Binder design review: archaeal 6-pyruvoyl tetrahydropterin synthase

A phenylalanine in a loop, just past an isoleucine-rich strand, was the landmark of this site on the target, an archaeal 6-pyruvoyl tetrahydropterin synthase. The starting design was a 91-residue minibinder. All structures and binding effects were computed, and none was tested by experiment.

Target sequence: MRICVGVENLDFDAAHYTKGISDKCMNIHGHTFKVSVEVCGDIHQDTGMVIDFGILKNVLKKIINEYDHTIIVPKKDMDKIIIKGPFKSKIKVIDYPEATTEYIALDIAKRVKEELGLYVKVKLYEGSRNYVVVELD

Starting binder: RRRVRRRRADRDAAAFELGGVMIVIKFRNARSERFLRAIERLFLAIIDEDDLRELMRENPASDEVIVDFEIDEDGRMVIDIRPAPRDRRRR

A model of the two together, with the target as the first chain:
Amino acid sequence: MRICVGVENLDFDAAHYTKGISDKCMNIHGHTFKVSVEVCGDIHQDTGMVIDFGILKNVLKKIINEYDHTIIVPKKDMDKIIIKGPFKSKIKVIDYPEATTEYIALDIAKRVKEELGLYVKVKLYEGSRNYVVVELD
Amino acid sequence: RRRVRRRRADRDAAAFELGGVMIVIKFRNARSERFLRAIERLFLAIIDEDDLRELMRENPASDEVIVDFEIDEDGRMVIDIRPAPRDRRRR
């Protein structure tokens, strides 16, 4: 039997882009991203829970805090965007081919999976209308 | 989230309110309206009220923030953010 527990609607603000950083092809998008996570497993006899909601929420918060207030950059482009001034920690590099919503959602899902070892479903909104769902069993 | 309060939108500026004081963010070197809006959205996504408050606390003579962007000779996107005193000639 698989029982699922979830946390919904945690937000982070970030920018990303879908093409290279050439003059003619740059498509930078800044959004409020909204993320929900669901994990599934057996009820532990000790607690009567799959996992504590607070623990699940804190795992998600830790991950999205790394994204919050950043420009999300794929590893291939890590040396192609330079931010000068007082905001040194505003670039988040991800080890994926592109910083698309699909790869951002996949990174979040894999990191939750690594932390908890449970079936994971992540839903990631880019703005109010568009979303990606990632499931890892 | 109430991270940014836009009081006024025009082609090359946005405004933040901090403790009853209006801080104007000026975006420069846009190649096009579309590019200007993209950089504006990028900046507003990566800075919050706490970051802006800290910046202005460390630069008490300033009441504006300048955001310059360019593509350098190696094709890199350079975004330069700096506090500035207000230019009183036309502001």
């Amino acid at each position: 039997m698989r029982i699922c527990v979830g946390v919904e609607n945690l937000d982070f603000d970030a920018a990303h882009y879908t093409k290279g950083i050439s003059d003619k092809c740059m498509n930078i998008h800044g959004h409020t991203f909204k993320v929900s996570v669901e994990v599934c497993g057996d009820i532990h006899q000790d607690t009567g829970m799959v996992i504590d909601f607070g623990i699940l929420k804190n795992v998600l918060k830790k991950i999205i805090n790394e994204y919050d207030h950043t420009i999300i950059v794929p590893k291939k482009d890590m040396d192609k965007i330079i931010i000068k001034g007082p905001f040194k920690s505003k670039i988040k590099v991800i080890d994926y081919p592109e910083a698309t919503t699909e790869y951002i959602a996949l990174d979040i899902a894999k990191r939750v999976k690594e932390e908890l070892g449970l079936y994971v479903k992540v839903k990631l909104y880019e703005g109010s209308r568009n979303y990606v769902v990632v499931e890892l069993d | 989230r109430r991270r940014v309060r836009r009081r006024r939108a025009d082609r090359d500026a946005a405004a933040f309110e901090l403790g009853g004081v209006m801080i104007v963010i000026k975006f420069r070197n846009a190649r096009s309206e579309r590019f200007l809006r993209a950089i504006e959205r990028l900046f507003l996504a990566i800075i919050d009220e706490d970051d802006l408050r800290e910046l202005m606390r460390e630069n008490p003579a300033s009441d504006e923030v300048i955001v310059d962007f360019e593509i350098d000779e190696d094709g890199r996107m350079v975004i330069d953010i700096r506090p500035a005193p207000r230019d009183r000639r036309r502001r």

In the starting model, binder residues 77, 79 and 81 in strand 5 paired through backbone hydrogen bonds with target Lys80, Ile82 and Lys84. The binder's first helix set Leu42, Ala45 and Ile46 against the target surface around Ala14, His69 and Ile71, and its second helix met the landmark, Phe87. Each mutant was built from the running best, initially the starting design, and compared with it.

Mutant 1. I46R+V78R was predicted to weaken binding to the target greatly. Binder Ile46 had rested against target His69, Thr70, Ile71 and Lys90, and binder Val78 against target Ile82 and Lys84. The mutant could not be placed on the target with confidence. Both mutations exchanged a compact hydrophobic group for a long cation near a target lysine, so either could have been responsible.

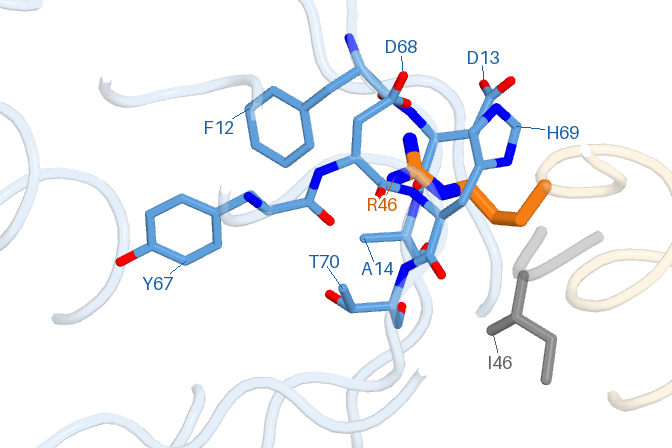
I46R laid onto the earlier pose near target Ala14, His69 and Thr70, with the old side chain gray, the new one orange and target residues blue. Only one of the repeated predictions is pictured each time, with dashes for its possible hydrogen bonds; the description keeps to bonds found in a majority of the models.

Mutant 2. With D80Y in place, the target was predicted to be engaged about as well as by the running best. On the binder's pairing strand, tyrosine lay against target Lys84 as aspartate had, suggesting that this contact did not require a negative charge. Binder Phe35 and Met77 lost touch with target Met26. The mutation was not kept.

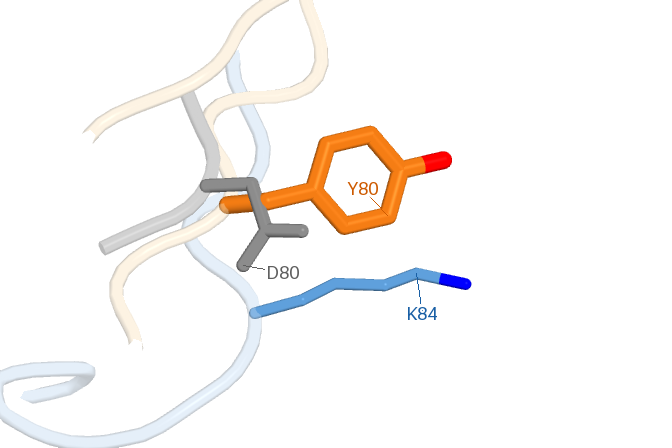
D80Y beside target Lys84.

Mutant 3. D48Y+M77F had essentially no effect on computed binding. In the loop after the binder's first helix, Tyr48 kept the contact with target His69 and added Lys88. On the binder strand, Phe77 retained the backbone pairing and the contacts with target Met26 and Ile28, but lost Ile21 and Ile81. Binder Asp51 switched its salt bridge from target Lys90 to Lys88. Gains and losses may have balanced, and neither mutation was kept.

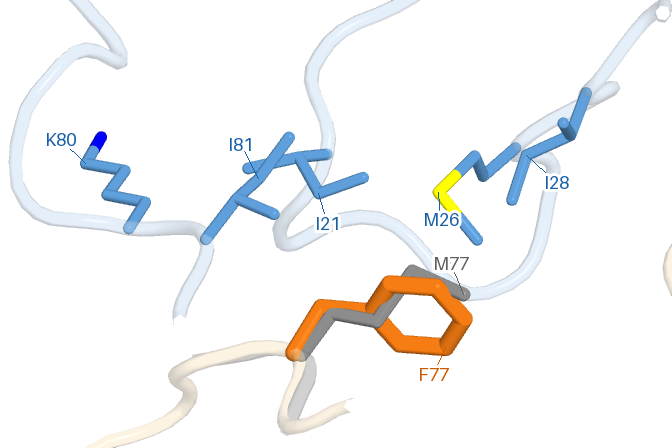
M77F among target Ile21, Met26, Ile28 and Ile81.

Mutant 4. What D51W+V78F did, basically, was reduce predicted binding. In the binder's second helix, tryptophan still touched target Phe87 but could not replace aspartate's salt bridge to Lys90. On the binder strand, Phe78 kept valine's contact with target Ile82 and lost Lys84. The missing charge pair was a plausible cause, although the two mutations were not separated.

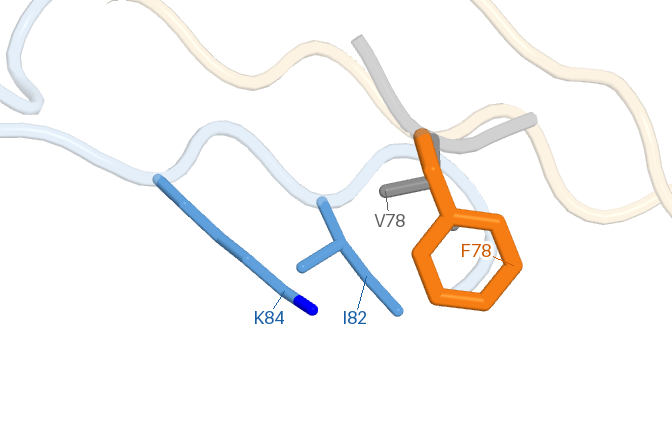
V78F beside target Ile82 and Lys84.

Mutant 5. When the binder took on G75I+D80S, its modelled engagement with the target was severely impaired. In strand 5, binder Gly75 had only grazed target Ile21, while Asp80 had lain against target Lys84. No reliable pose emerged for the mutant. Since position 80 had accepted tyrosine, suspicion fell on the branched isoleucine, which may not have fitted the space or backbone shape that glycine allowed. Serine was not tested alone.

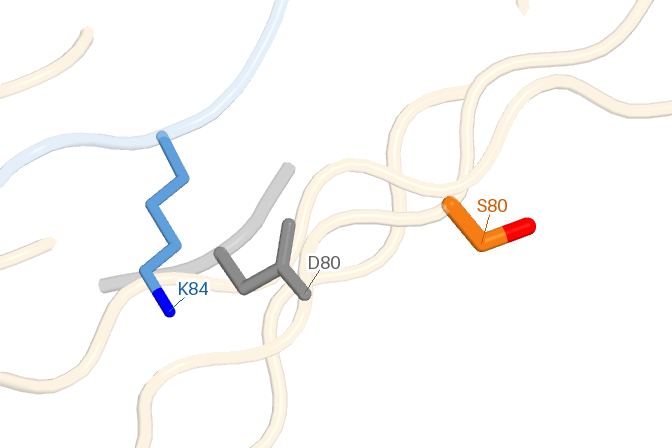
D80S laid onto the earlier pose, next to target Lys84.

Mutant 6. For D80E, predicted target affinity was similar to that of the running best. Glutamate preserved the charge and the contact with target Lys84, and its extra length found no new partner. The binder kept Asp80.

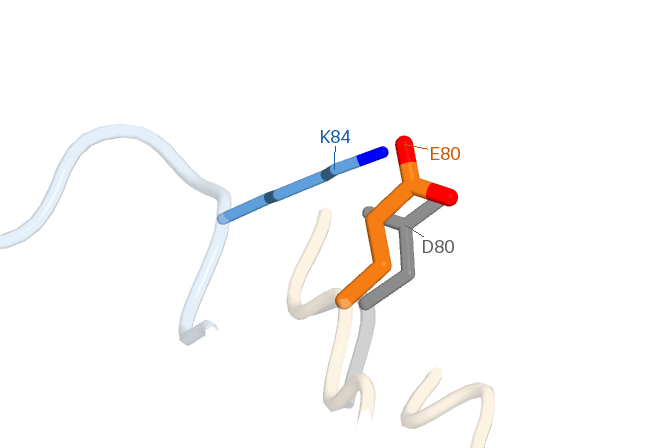
D80E beside target Lys84.

Mutant 7. I39L left predicted binding to the target about unchanged. Ile39, in the binder's first helix, had just brushed target Ile28, and leucine made no lasting contact. Binder Leu42 lost target Ile71 and binder Ile46 lost target Lys90, at no evident cost. Position 39 appeared peripheral, and the mutation was not kept.

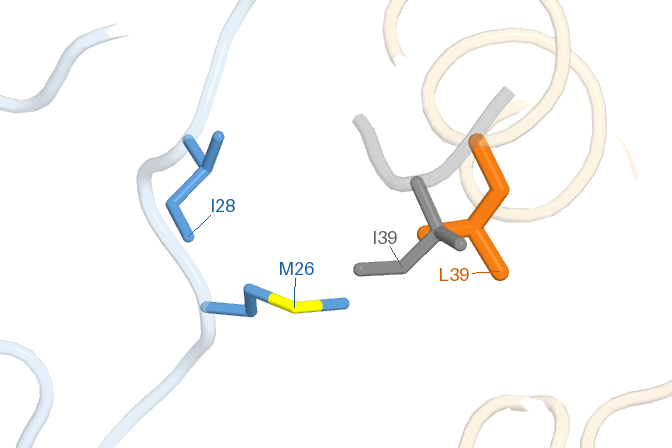
I39L near target Met26 and Ile28.

Mutant 8. With R3F+R31A in place, the modelled target was engaged about as well as by the running best. Both positions lay in binder loops. Residue 3 had no persistent target contact in either form, while Ala31 gave up arginine's contact with target Asp23, which therefore seemed dispensable. Neither mutation was carried forward.

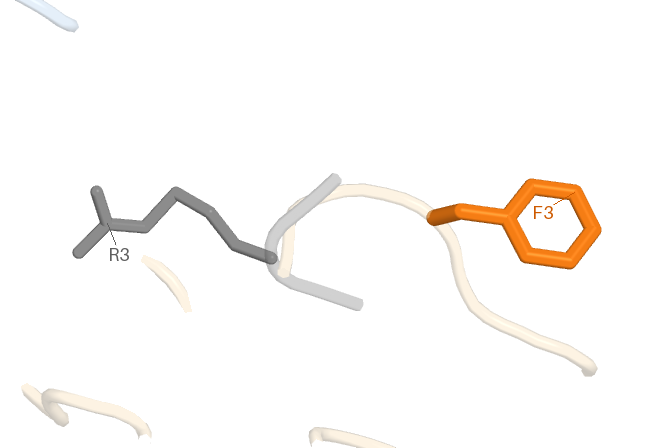
R3F, with the old binder laid onto the new pose and no target residue close enough to draw.

Mutant 9. R1H had no appreciable effect on predicted binding. Neither arginine nor histidine at the binder's N-terminus held a stable contact with the target, so there was probably little to gain or lose. The starting design remained the running best.

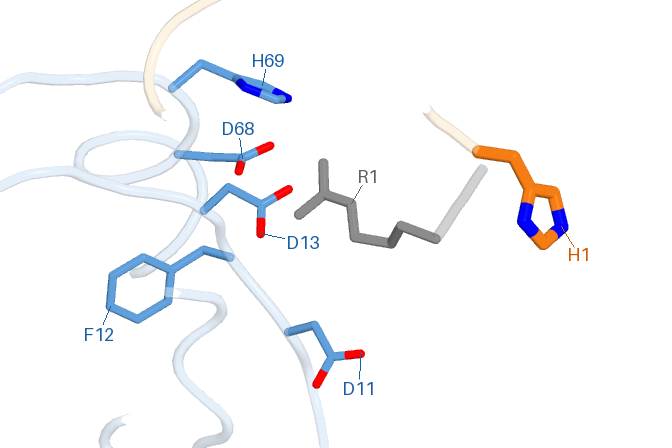
R1H with target Asp11, Asp13, Asp68 and His69.

Mutant 10. What A45V did, in essence, was leave computed binding as it was. Ala45, in the binder's first helix, had touched target Ala14 and made a backbone hydrogen bond to His69. Valine kept both and also reached target Asp13, Ala15 and Gly30, while binder Ile46 lost target Lys90. There was apparently room for a larger group, but the wider contact brought no net benefit, and alanine stayed.

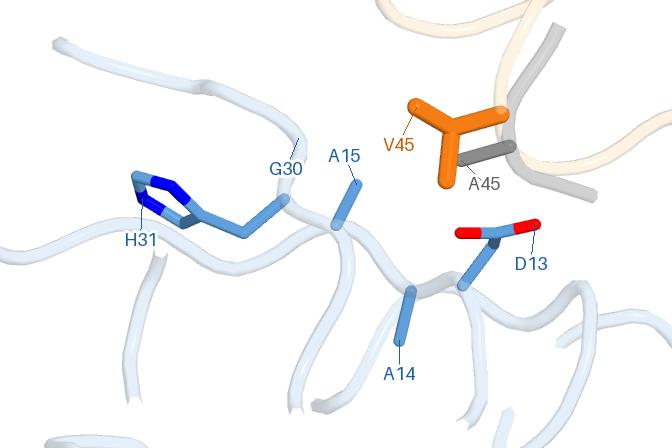
A45V against target Asp13, Ala14, Ala15 and Gly30.

Mutant 11. When the binder took on D48S, its predicted engagement with the target was enhanced. This loop residue touched target His69 before and after, and the only other change was that binder Arg76 lost target Ile82, so the contacts did not explain the gain. A small, neutral side chain may have suited the loop or cost less to shield from water than a carboxylate. This mutant became the running best.

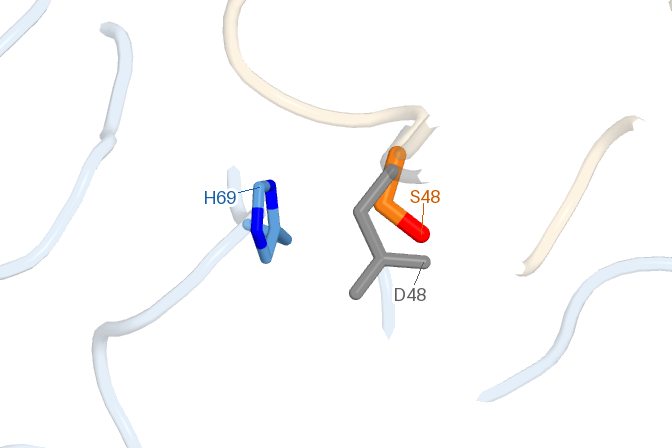
D48S beside target His69.

Mutant 12. For I47L, predicted target affinity was lower than that of the running best. Both isomers touched target Phe87 from the binder loop, but their neighbours shifted. Binder Ala45 traded target Ala15 for Asp13 and Gly30, and binder Ile46 lost target Lys90. A new salt bridge from binder Arg2 to target Asp13 did not compensate. Isoleucine's branch close to the backbone may have held the loop in a better shape.

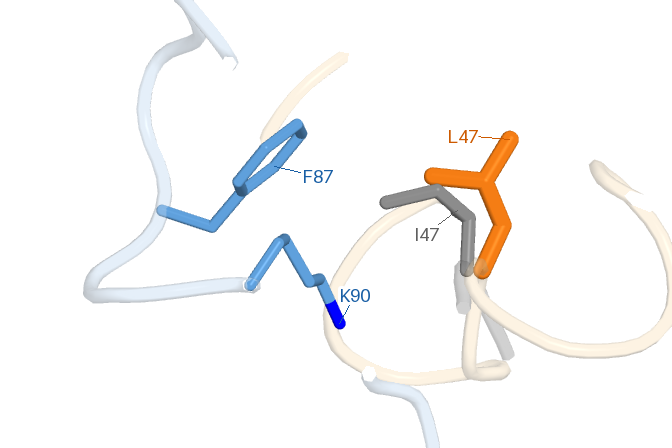
I47L near target Phe87 and Lys90.

Mutant 13. D51Y+M77F was predicted to weaken binding to the target sharply. Binder Tyr51 stayed on target Phe87 but lost the salt bridge to Lys90. Binder Phe77 preserved the strand pairing and touched target Ile21 and Met26. M77F had been tolerated in mutant 3, where Asp51 still had a lysine partner, so the aromatic residue at 51 was the likelier cause, echoing mutant 4.

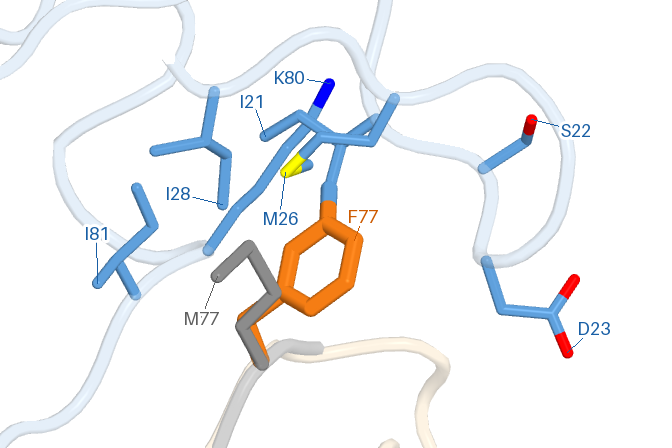
M77F among target Ile21, Met26, Ile28 and Lys80.

Mutant 14. With L55A in place, the target was predicted to be engaged worse than by the running best. Leu55, in the binder's second helix, had covered target Pro86 and Phe87, whereas alanine reached only Phe87. Binder Leu52 gained a contact with that ring, but binder Ile46 lost a backbone hydrogen bond to target Lys90. The two nonpolar rings probably needed more hydrophobic cover than a methyl group could give.

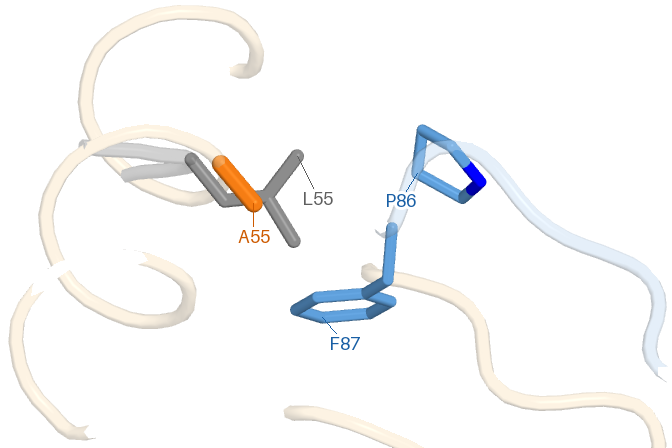
L55A facing target Pro86 and Phe87.

Mutant 15. R41Q+I79L improved computed binding. Arg41, in the binder's first helix, had scarcely reached target Ile28. Glutamine settled against target His29 and hydrogen-bonded to the backbone of Gly30, a role well suited to a neutral amide. Binder Leu79 kept isoleucine's backbone bonds to target Ile82 and Lys84. The new contacts pointed to Gln41, though neither mutation was tested alone. Both joined D48S in the running best.

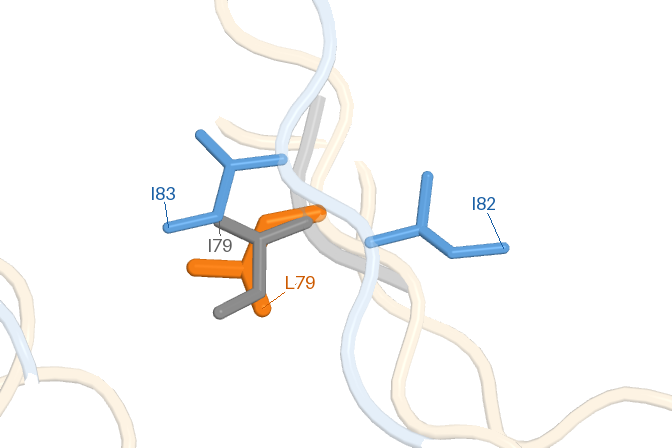
I79L beside target Ile82 and Ile83.

Mutant 16. What F35Y+L79I did, basically, was leave predicted binding where it stood. In the binder's first helix, Tyr35 touched target Cys25 in place of phenylalanine's partners, Asp23 and Met26. Restoring binder Ile79 preserved the strand pairing. This fitted the idea that either isomer served at 79, unless the two mutations offset each other. Neither was kept.

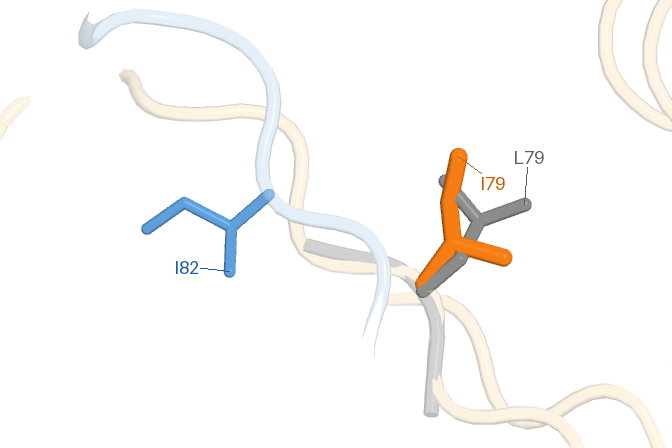
L79I beside target Ile82.

Mutant 17. When the binder took on L42Q+L55E, its modelled engagement with the target was greatly impaired. Binder residue 42 left target Ile71 for His29 and Gly30, making a hydrogen bond to the Gly30 backbone while binder Gln41 lost its own. Binder Ile46 also lost target His69. Binder Glu55 still lay on target Pro86 and Phe87, now placing a charge against nonpolar rings. Either loss of hydrophobic character could have been costly.

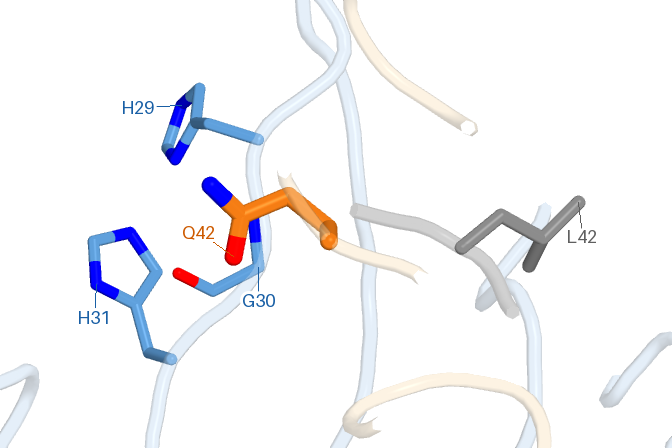
L42Q near target His29, Gly30 and His31, with the old binder laid onto the new pose.

Mutant 18. For I47L+R90L, predicted target affinity was lower than that of the running best. Residue 90, in the binder's tail, made no sustained target contact in either form. Binder Leu47 still touched target Phe87, but binder Gln41 lost its hydrogen bond to target Gly30, and contacts at binder positions 45 and 46 shifted. I47L had lowered predicted binding alone in mutant 12 and was the probable cause here too.

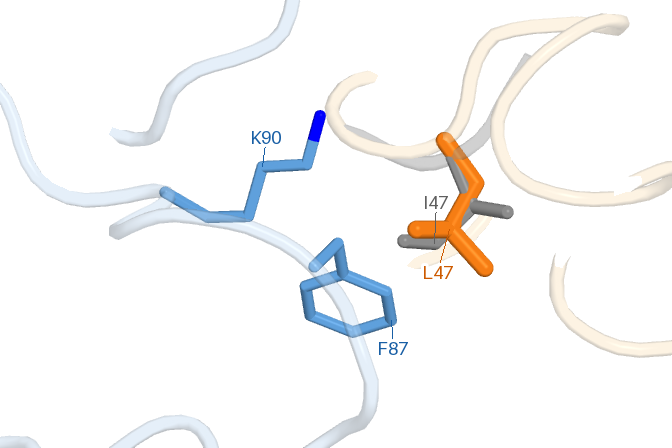
I47L near target Phe87 and Lys90.

The best design overall was mutant 15, carrying R41Q+D48S+I79L. It was predicted to bind far better than the starting design, and its interface was modelled with confidence.

Final binder: RRRVRRRRADRDAAAFELGGVMIVIKFRNARSERFLRAIEQLFLAIISEDDLRELMRENPASDEVIVDFEIDEDGRMVLDIRPAPRDRRRR

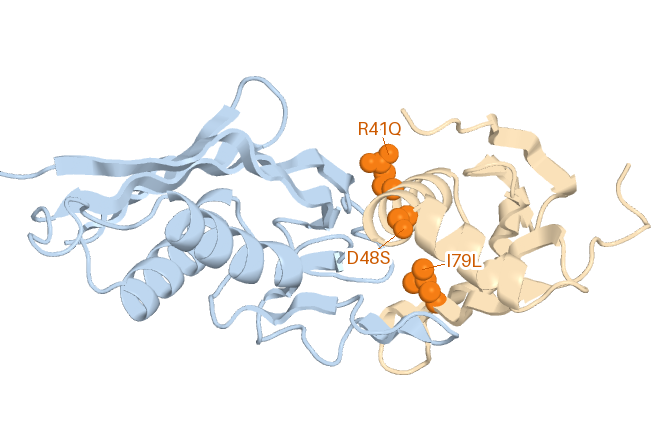
The final complex, with the target pale blue, the binder pale orange and the side chains changed by R41Q+D48S+I79L as orange spheres.

The predictions favored a binder that paired its backbone at positions 77, 79 and 81 with target Lys80, Ile82 and Lys84 and covered the nearby nonpolar surface with hydrophobic side chains. Binder Met77 lay among target Ile21, Met26, Ile28 and Ile81, binder Val78 met target Ile82, and binder Leu42 and Ile46 covered target Ile71. Around target Phe87, the preferred binder residues were isoleucine over leucine at 47, leucine at 55, and an aspartate at 51 able to pair with a target lysine. Neutral polar residues suited two other binder positions: serine at 48 beside target His69 and, less certainly, glutamine at 41 reaching the backbone of target Gly30. Mutants at binder positions 1, 3, 31, 39 and 45, and tyrosine or glutamate at 80, made little difference.

The predictions most directly disfavored I47L and L55A. On the evidence of paired mutations only, they also argued against aromatic residues at 51, polar or charged residues at 42, 46 and 55, arginine or phenylalanine at 78, and a bulky replacement for binder Gly75.